Interviewer: The target is the DUF2470 domain-containing protein from an unclassified Picosynechococcus.

Target sequence: MSEIITSAVSDRICNHMNKDHGDAVLLYAKHFGQCHRAEAAKMLSLDETGMALEVTDTTGTEAVRIPFPKTLANAKEAHTVLVEMMQAAQGNPT

Starting antibody Fv: VH: EVQLVQSGAEVKKPGESLKISCKGSGYTFTDPEDGWVRQMPGKGLEWMGIIDVDFSSTRYSPSFQGQVTISADKSITTAYLQWSSLKASDTAMYYCARFDFDWDHRSLHWGQGTLVTVSS VL: DIVMTQTPLSSPVTLGQPASISCRSSQSLLDEYGINDLYWLQQRPGQPPRLLIYEGSNRESGVPDRFSGSGAGTDFTLKISRVEAEDVGVYYCMQDREYPYTFGGGTKVEIK

The two are predicted to dock like this:
Amino acid sequence: MSEIITSAVSDRICNHMNKDHGDAVLLYAKHFGQCHRAEAAKMLSLDETGMALEVTDTTGTEAVRIPFPKTLANAKEAHTVLVEMMQAAQGNPT
Amino acid sequence: EVQLVQSGAEVKKPGESLKISCKGSGYTFTDPEDGWVRQMPGKGLEWMGIIDVDFSSTRYSPSFQGQVTISADKSITTAYLQWSSLKASDTAMYYCARFDFDWDHRSLHWGQGTLVTVSS
Amino acid sequence: DIVMTQTPLSSPVTLGQPASISCRSSQSLLDEYGINDLYWLQQRPGQPPRLLIYEGSNRESGVPDRFSGSGAGTDFTLKISRVEAEDVGVYYCMQDREYPYTFGGGTKVEIK
Repeated sequence: MSEIITSAVSDRICNHMNKDHGDAVLLYAKHFGQCHRAEAAKMLSLDETGMALEVTDTTGTEAVRIPFPKTLANAKEAHTVLVEMMQAAQGNPT
Repeated sequence: EVQLVQSGAEVKKPGESLKISCKGSGYTFTDPEDGWVRQMPGKGLEWMGIIDVDFSSTRYSPSFQGQVTISADKSITTAYLQWSSLKASDTAMYYCARFDFDWDHRSLHWGQGTLVTVSS
Repeated sequence: DIVMTQTPLSSPVTLGQPASISCRSSQSLLDEYGINDLYWLQQRPGQPPRLLIYEGSNRESGVPDRFSGSGAGTDFTLKISRVEAEDVGVYYCMQDREYPYTFGGGTKVEIK
């Protein structure tokens, strides 16, 4: 069952990613957000075009927007893209 | 309808190796994680560890770290629990348990169990 | 590790009467989204565990409405409003707030 990305769906995805995949969220911040000194990151929201992260380092916390490589059709596609982005970041560290 | 089917009961001797399996079917899921739970005879449940192949994550409970290997083959939707050298104290029922996130909640499904008996 | 303490250890009950099972955690299971990371499981004799309640109070699909979960944070309760013969078994609470995931010690429900 595929759903459009409402605010409720966004919250569920973010909770899941933050709870179970915090290392991946940090990797998105470092690789795609260019937050090379980040020590922690938290997914705040997502929609069809990207995700908003809260990124923390020794100097404080900032919000960072990371676009998806394509516009998502639904929540199931978000999983696919998030896994692909994590794999790309692991293969191409910056 | 998620179905988890485990490999059959095993009777082994101390020192032998063993790999048991858990094959999933009948589901659509966003982020499956496969875990293993031990139930010693007449005792309660205890988590051994969990694997998420998509996010390259394997976590072991401290008392099982280094005692077993958890692995998965996503192409055949199968998770594995493996011992290199069984002990009599490994005699137990072993359940696979699968978390599967959908956009509503994190669901939890159970296999039928695999009885492992280790005796001389 | 989060310690999960269940009471009672055994709950003999007359058919049709209620049963109530308590689970207490050593740390809060409430996350920042207001979700309690607490499950209730049923294990009938000779069977694998079965999910009854997720997030502290939500019934899994196909679970009869005589089962209800309540509580939050560190104190949770599973209630069976009218115990039936098929409800005999051991009930466990479980947390997935942090790894290692942990279970309560179990509560045996039996017909007296």

Designer: All structures and binding outcomes here are computed, and none has been checked by experiment.

Interviewer: Numbering each chain sequentially, with HC or LC marking antibody residues, what does LC D37G in CDR-L1 do?

Designer: Predicted binding is unchanged. Glycine gives up a salt bridge to target Lys19, while new packing appears elsewhere, against target Arg12 and Leu82. That bridge seems dispensable. The starting design remains the parent, which is replaced only when a trial outranks it.

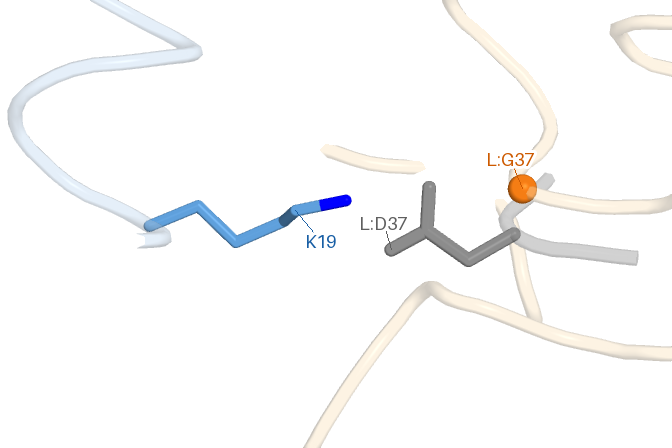
LC D37G beside target Lys19, with the old side chain gray, the new one orange and target residues blue. Each close-up shows one of several predicted models, with close polar atoms joined by dashes; the description keeps to bonds found in a majority of the models.

Interviewer: And LC Y33N, in the same loop?

Designer: It ranks level with the parent. Tyrosine rests against target Asp11 and Asn15, whereas asparagine hydrogen-bonds to the Asp11 backbone, apparently an even trade.

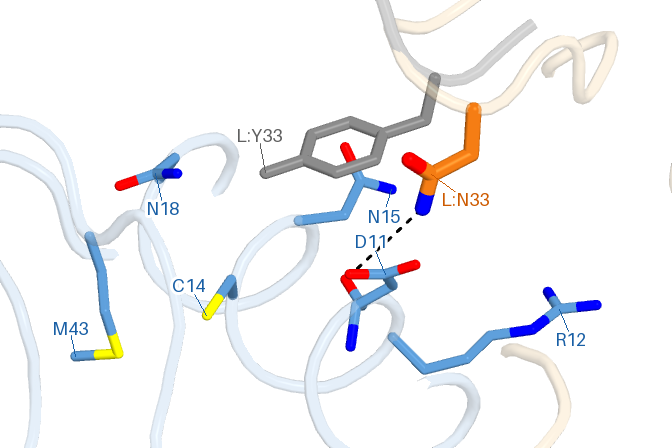
LC Y33N near target Asp11, Asn15 and Asn18.

Interviewer: What about HC W103Y in CDR-H3?

Designer: Predicted binding holds steady. The smaller ring leaves target Glu3 and Val9, keeps Ala75 and picks up Ile13, so either aromatic seems to serve.

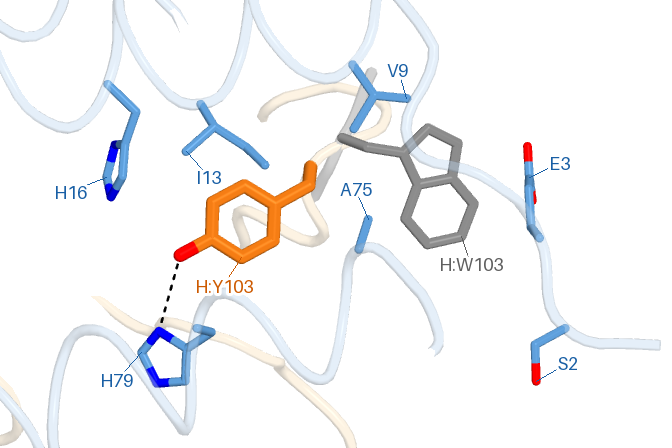
HC W103Y among target Glu3, Val9, Ile13 and Ala75.

Interviewer: How does LC Y101N in CDR-L3 fare?

Designer: It ranks about the same. The tyrosine only grazes target Asp20 and asparagine makes no lasting contact, so there is probably little to lose.

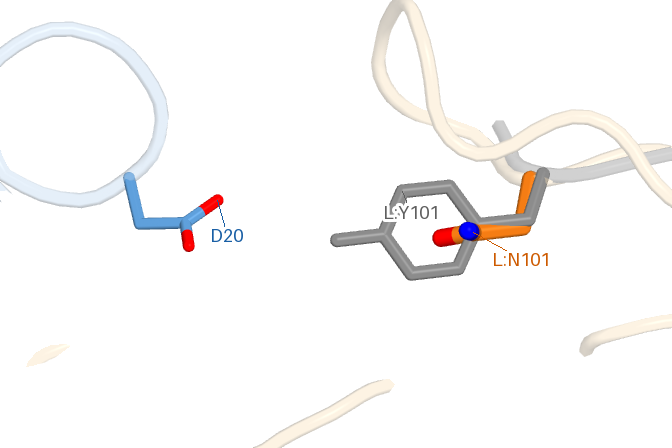
LC Y101N beside target Asp20.

Interviewer: Suppose HC F55N in CDR-H2 comes with LC D37K?

Designer: That is a far poorer predicted binder, with no reliable bound arrangement. In the parent, HC Phe55 lies against target Met17, His21, Ala24, Val83 and Met86, a largely hydrophobic patch that asparagine would cover badly. The new lysine could also repel target Lys19. Either or both may be responsible.

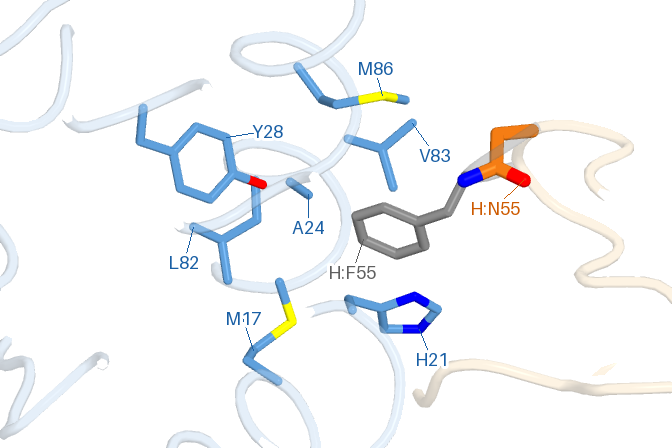
HC F55N overlaid on the parent's pose, with target Met17, His21, Ala24, Val83 and Met86.

Interviewer: What happens with HC D54S, also in CDR-H2?

Designer: Predicted binding is sharply reduced. The aspartate hydrogen-bonds to target His79 and touches Val83. Serine may be too short to keep that bond, though the variant's placement is too uncertain to tell.

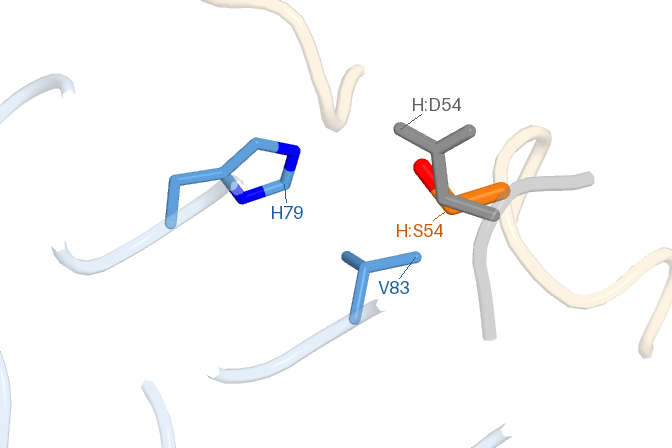
HC D54S overlaid on the parent's pose, with target His79 and Val83.

Interviewer: And HC D54H?

Designer: It too ranks far lower, without a dependable pose. Histidine can form hydrogen bonds, so polarity alone seems insufficient. Target His79 may need the carboxylate's charge or geometry.

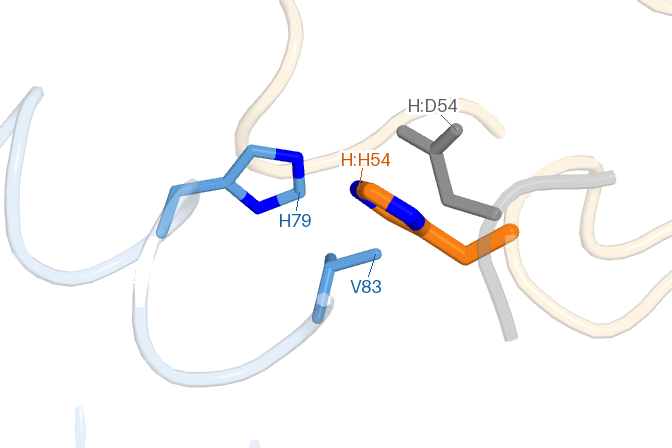
HC D54H placed on the parent's pose beside target His79 and Val83.

Interviewer: What of HC D104Q in CDR-H3 together with LC D96E in CDR-L3?

Designer: The pair is computed to be neutral. Glutamine loses a backbone hydrogen bond to target Arg12, but HC Trp103 gains one, perhaps compensating. Glutamate keeps the backbone bond to target Lys19 without the salt bridge. HC Asp31 also loses its hydrogen bonds to target His16 and His21, at no evident net cost.

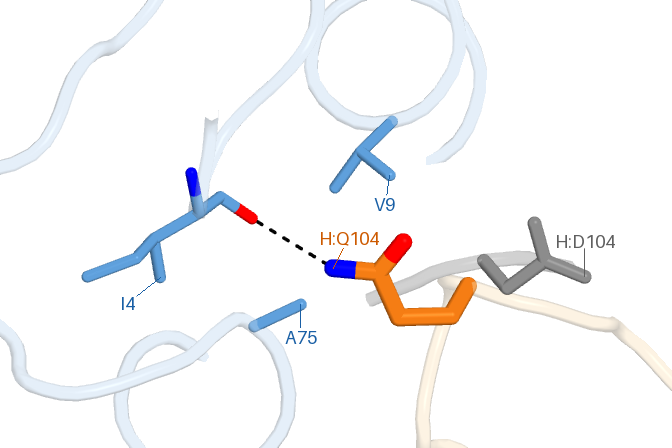
HC D104Q near target Ile4, Val9 and Ala75, with the parent overlaid on the new pose.

Interviewer: How about HC R106H in CDR-H3?

Designer: The ranking hardly moves. Arginine forms a salt bridge with target Asp20 but sits near the positive Lys19. Histidine engages neither, so the lost attraction and relieved repulsion may cancel.

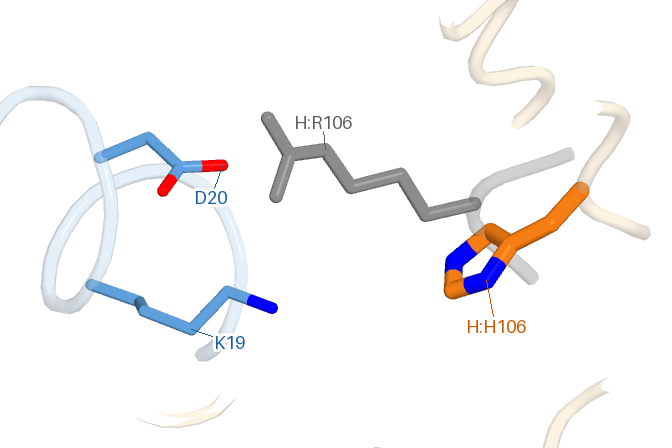
HC R106H near target Lys19 and Asp20.

Interviewer: And HC F55H combined with LC D37S?

Designer: This is computed to be strongly unfavorable, and no trustworthy pose emerges. Since glycine is tolerated at LC position 37, suspicion falls on putting a polar ring against the target's hydrophobic patch, but the trial does not isolate that.

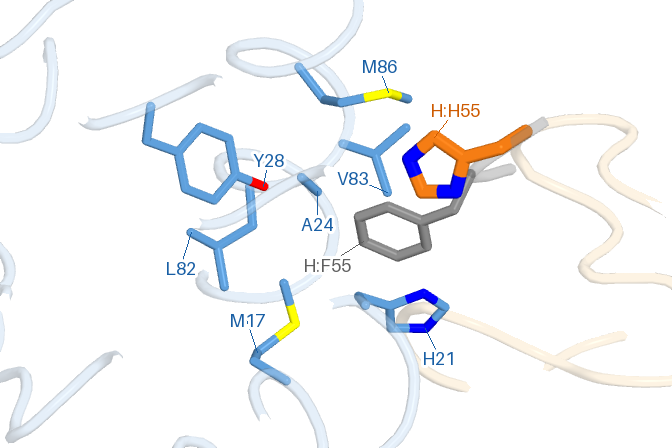
HC F55H overlaid on the parent's pose, with target Met17, His21, Ala24, Val83 and Met86.

Interviewer: What does HC D54L give?

Designer: A much poorer predicted binder, again with uncertain placement. Leucine resembles aspartate in shape, but its side chain cannot hydrogen-bond to target His79. Taken with serine and histidine, it points to a need for the carboxylate.

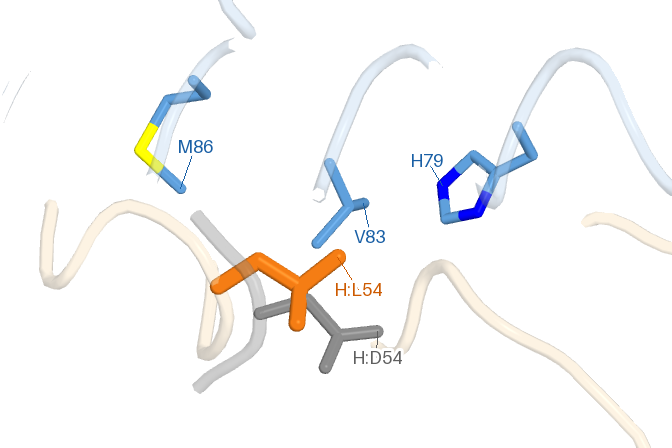
HC D54L near target His79, Val83 and Met86.

Interviewer: What about HC D31I in CDR-H1 with LC R97L in CDR-L3?

Designer: Predicted binding is reduced. Isoleucine stays against target His79 but loses the aspartate's packing on His16 and its hydrogen bonds to His16 and His21. The leucine merely brushes target Lys19, where arginine has no stable contact. Too little may be gained in return, though neither substitution can be blamed alone.

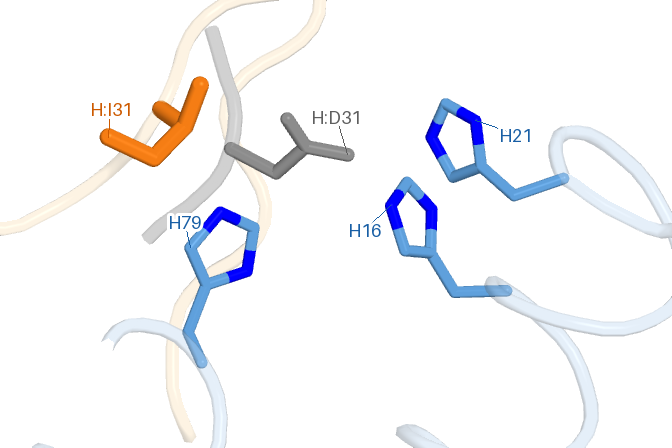
HC D31I among target His16, His21 and His79.

Interviewer: And HC D31F by itself?

Designer: Predicted binding is improved, and this becomes the parent. Phenylalanine also gives up those hydrogen bonds, but it keeps contact with target His16 and His79 and reaches Ile13, Met17 and Leu82. The ring plausibly fills a hydrophobic space between helices that isoleucine cannot span. HC Arg106 also gains a hydrogen bond to target His16.

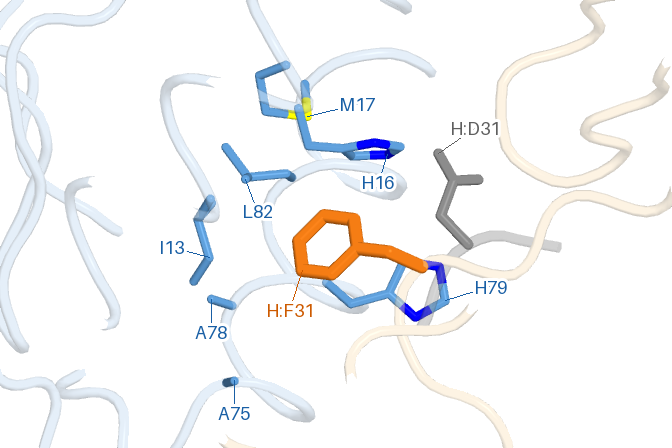
HC D31F among target Ile13, His16, Met17, His79 and Leu82.

Interviewer: On that parent, what does HC F101L in CDR-H3 do?

Designer: It ranks about equally and is not kept. Leucine loses the ring's packing against target Arg12 and Ile13 and only skims His16. HC Trp103 gains contact with target Ile13 and Ala75, which may make up the difference.

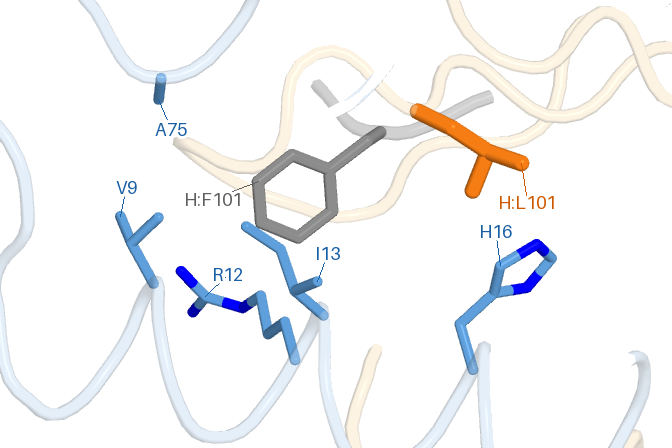
HC F101L near target Arg12, Ile13 and His16.

Interviewer: How do HC D104Y and LC D37L fare together?

Designer: They rank far lower. Tyrosine preserves the backbone bond to target Arg12, while leucine loses a hydrogen bond to target Asn15 and the Lys19 salt bridge. HC Phe31 also slips off target Leu82. Both positions accept other substitutions in the starting design, so the contacts do not fully explain so large a drop.

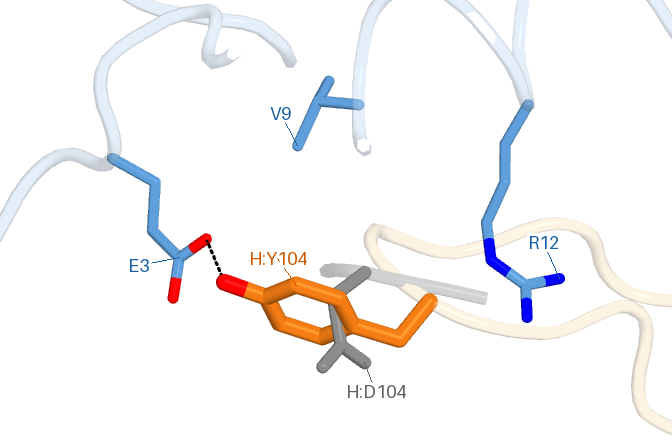
HC D104Y near target Glu3, Val9 and Arg12.

Interviewer: And LC I35E in CDR-L1?

Designer: Predicted binding is unchanged, so the parent stays. Isoleucine lies against target Arg12, whereas glutamate hardly reaches it and forms no salt bridge despite the opposite charge.

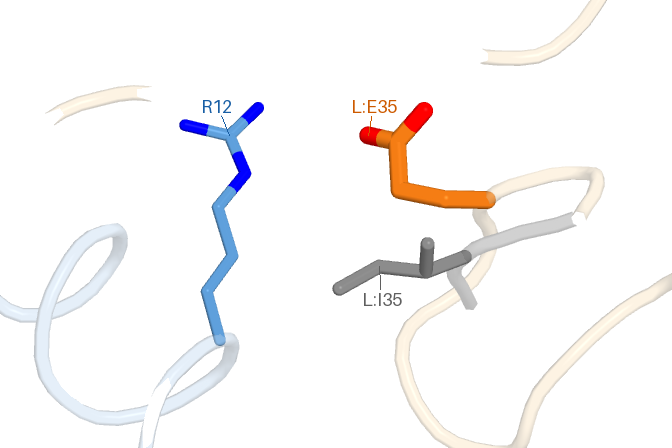
LC I35E beside target Arg12.

Interviewer: What about HC F29S in CDR-H1 with HC D102N in CDR-H3?

Designer: The pair is computed to be favorable, and both carry forward. Phenylalanine's glancing contacts with target Lys76 and His79 give way to a backbone hydrogen bond to Lys76. HC position 102 has no persistent contact before or after. Elsewhere, HC Thr30 meets target Lys76, HC Arg59 forms a salt bridge with target Asp20, and LC Tyr33 bonds to the backbone of target Leu44. The loops may settle differently, but the credit cannot be divided.

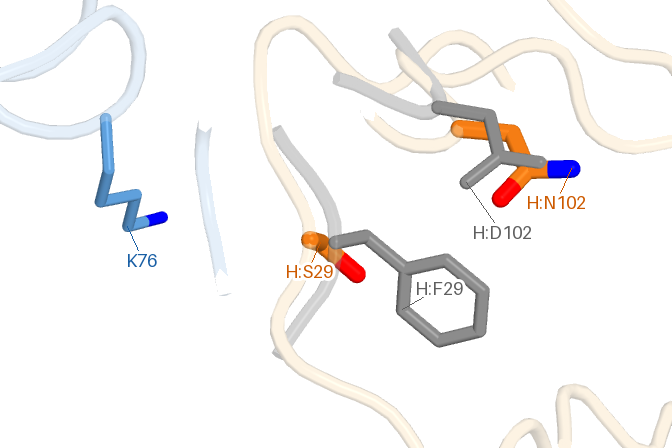
HC F29S and HC D102N, shown with target Lys76.

Interviewer: And HC E33S in CDR-H1?

Designer: It ranks higher and is kept. Glutamate touches target His16 but holds its negative charge near Asp20. Serine makes no steady contact, so relief of repulsion is the likely benefit. HC His105 and LC Asp37 gain packing against target Arg12 and Lys19, respectively, while the bond to target Leu44 disappears.

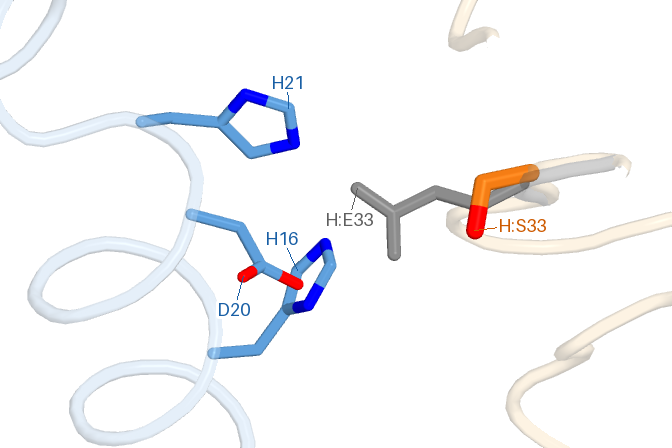
HC E33S near target His16, Asp20 and His21.

Interviewer: Which design is best overall?

Designer: The one carrying HC F29S, D31F, E33S and D102N. It is a far better predicted binder than the start, with moderate confidence in its modelled interface.

Final sequence: VH: EVQLVQSGAEVKKPGESLKISCKGSGYTSTFPSDGWVRQMPGKGLEWMGIIDVDFSSTRYSPSFQGQVTISADKSITTAYLQWSSLKASDTAMYYCARFDFNWDHRSLHWGQGTLVTVSS VL: DIVMTQTPLSSPVTLGQPASISCRSSQSLLDEYGINDLYWLQQRPGQPPRLLIYEGSNRESGVPDRFSGSGAGTDFTLKISRVEAEDVGVYYCMQDREYPYTFGGGTKVEIK

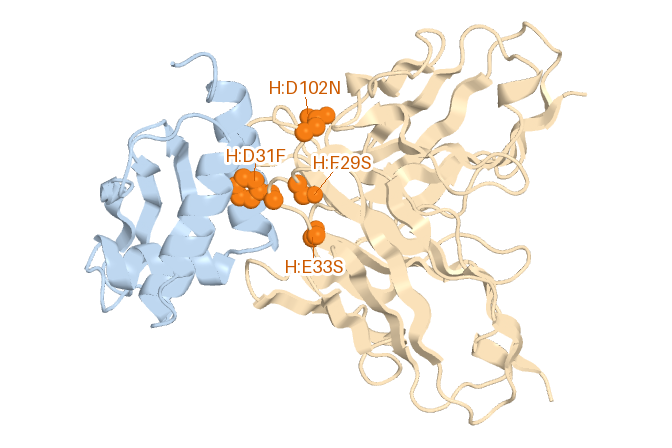
The final complex, with the target pale blue, the antibody pale orange and side chains that differ from the start as orange spheres.

Interviewer: So what does this target want from a binder?

Designer: The predictions favor aromatic rings on its hydrophobic helical surface: HC Phe31 against target Ile13, Met17 and Leu82, and probably HC Phe55 against target Met17, Val83 and Met86. Beside them, they favor HC Asp54 bonding to target His79, and a small neutral residue at HC position 33, near target Asp20. HC Ser29 and Asn102 are supported only as a pair.

Contacts from CDR-H3 and the light chain, around target Arg12, Asn15 and Lys19, tolerate the single substitutions tried. The predictions argue against replacing HC Asp54, placing an acid near target Asp20, or combining HC D104Y with LC D37L. On the evidence of paired substitutions, they also disfavor a polar residue at HC position 55.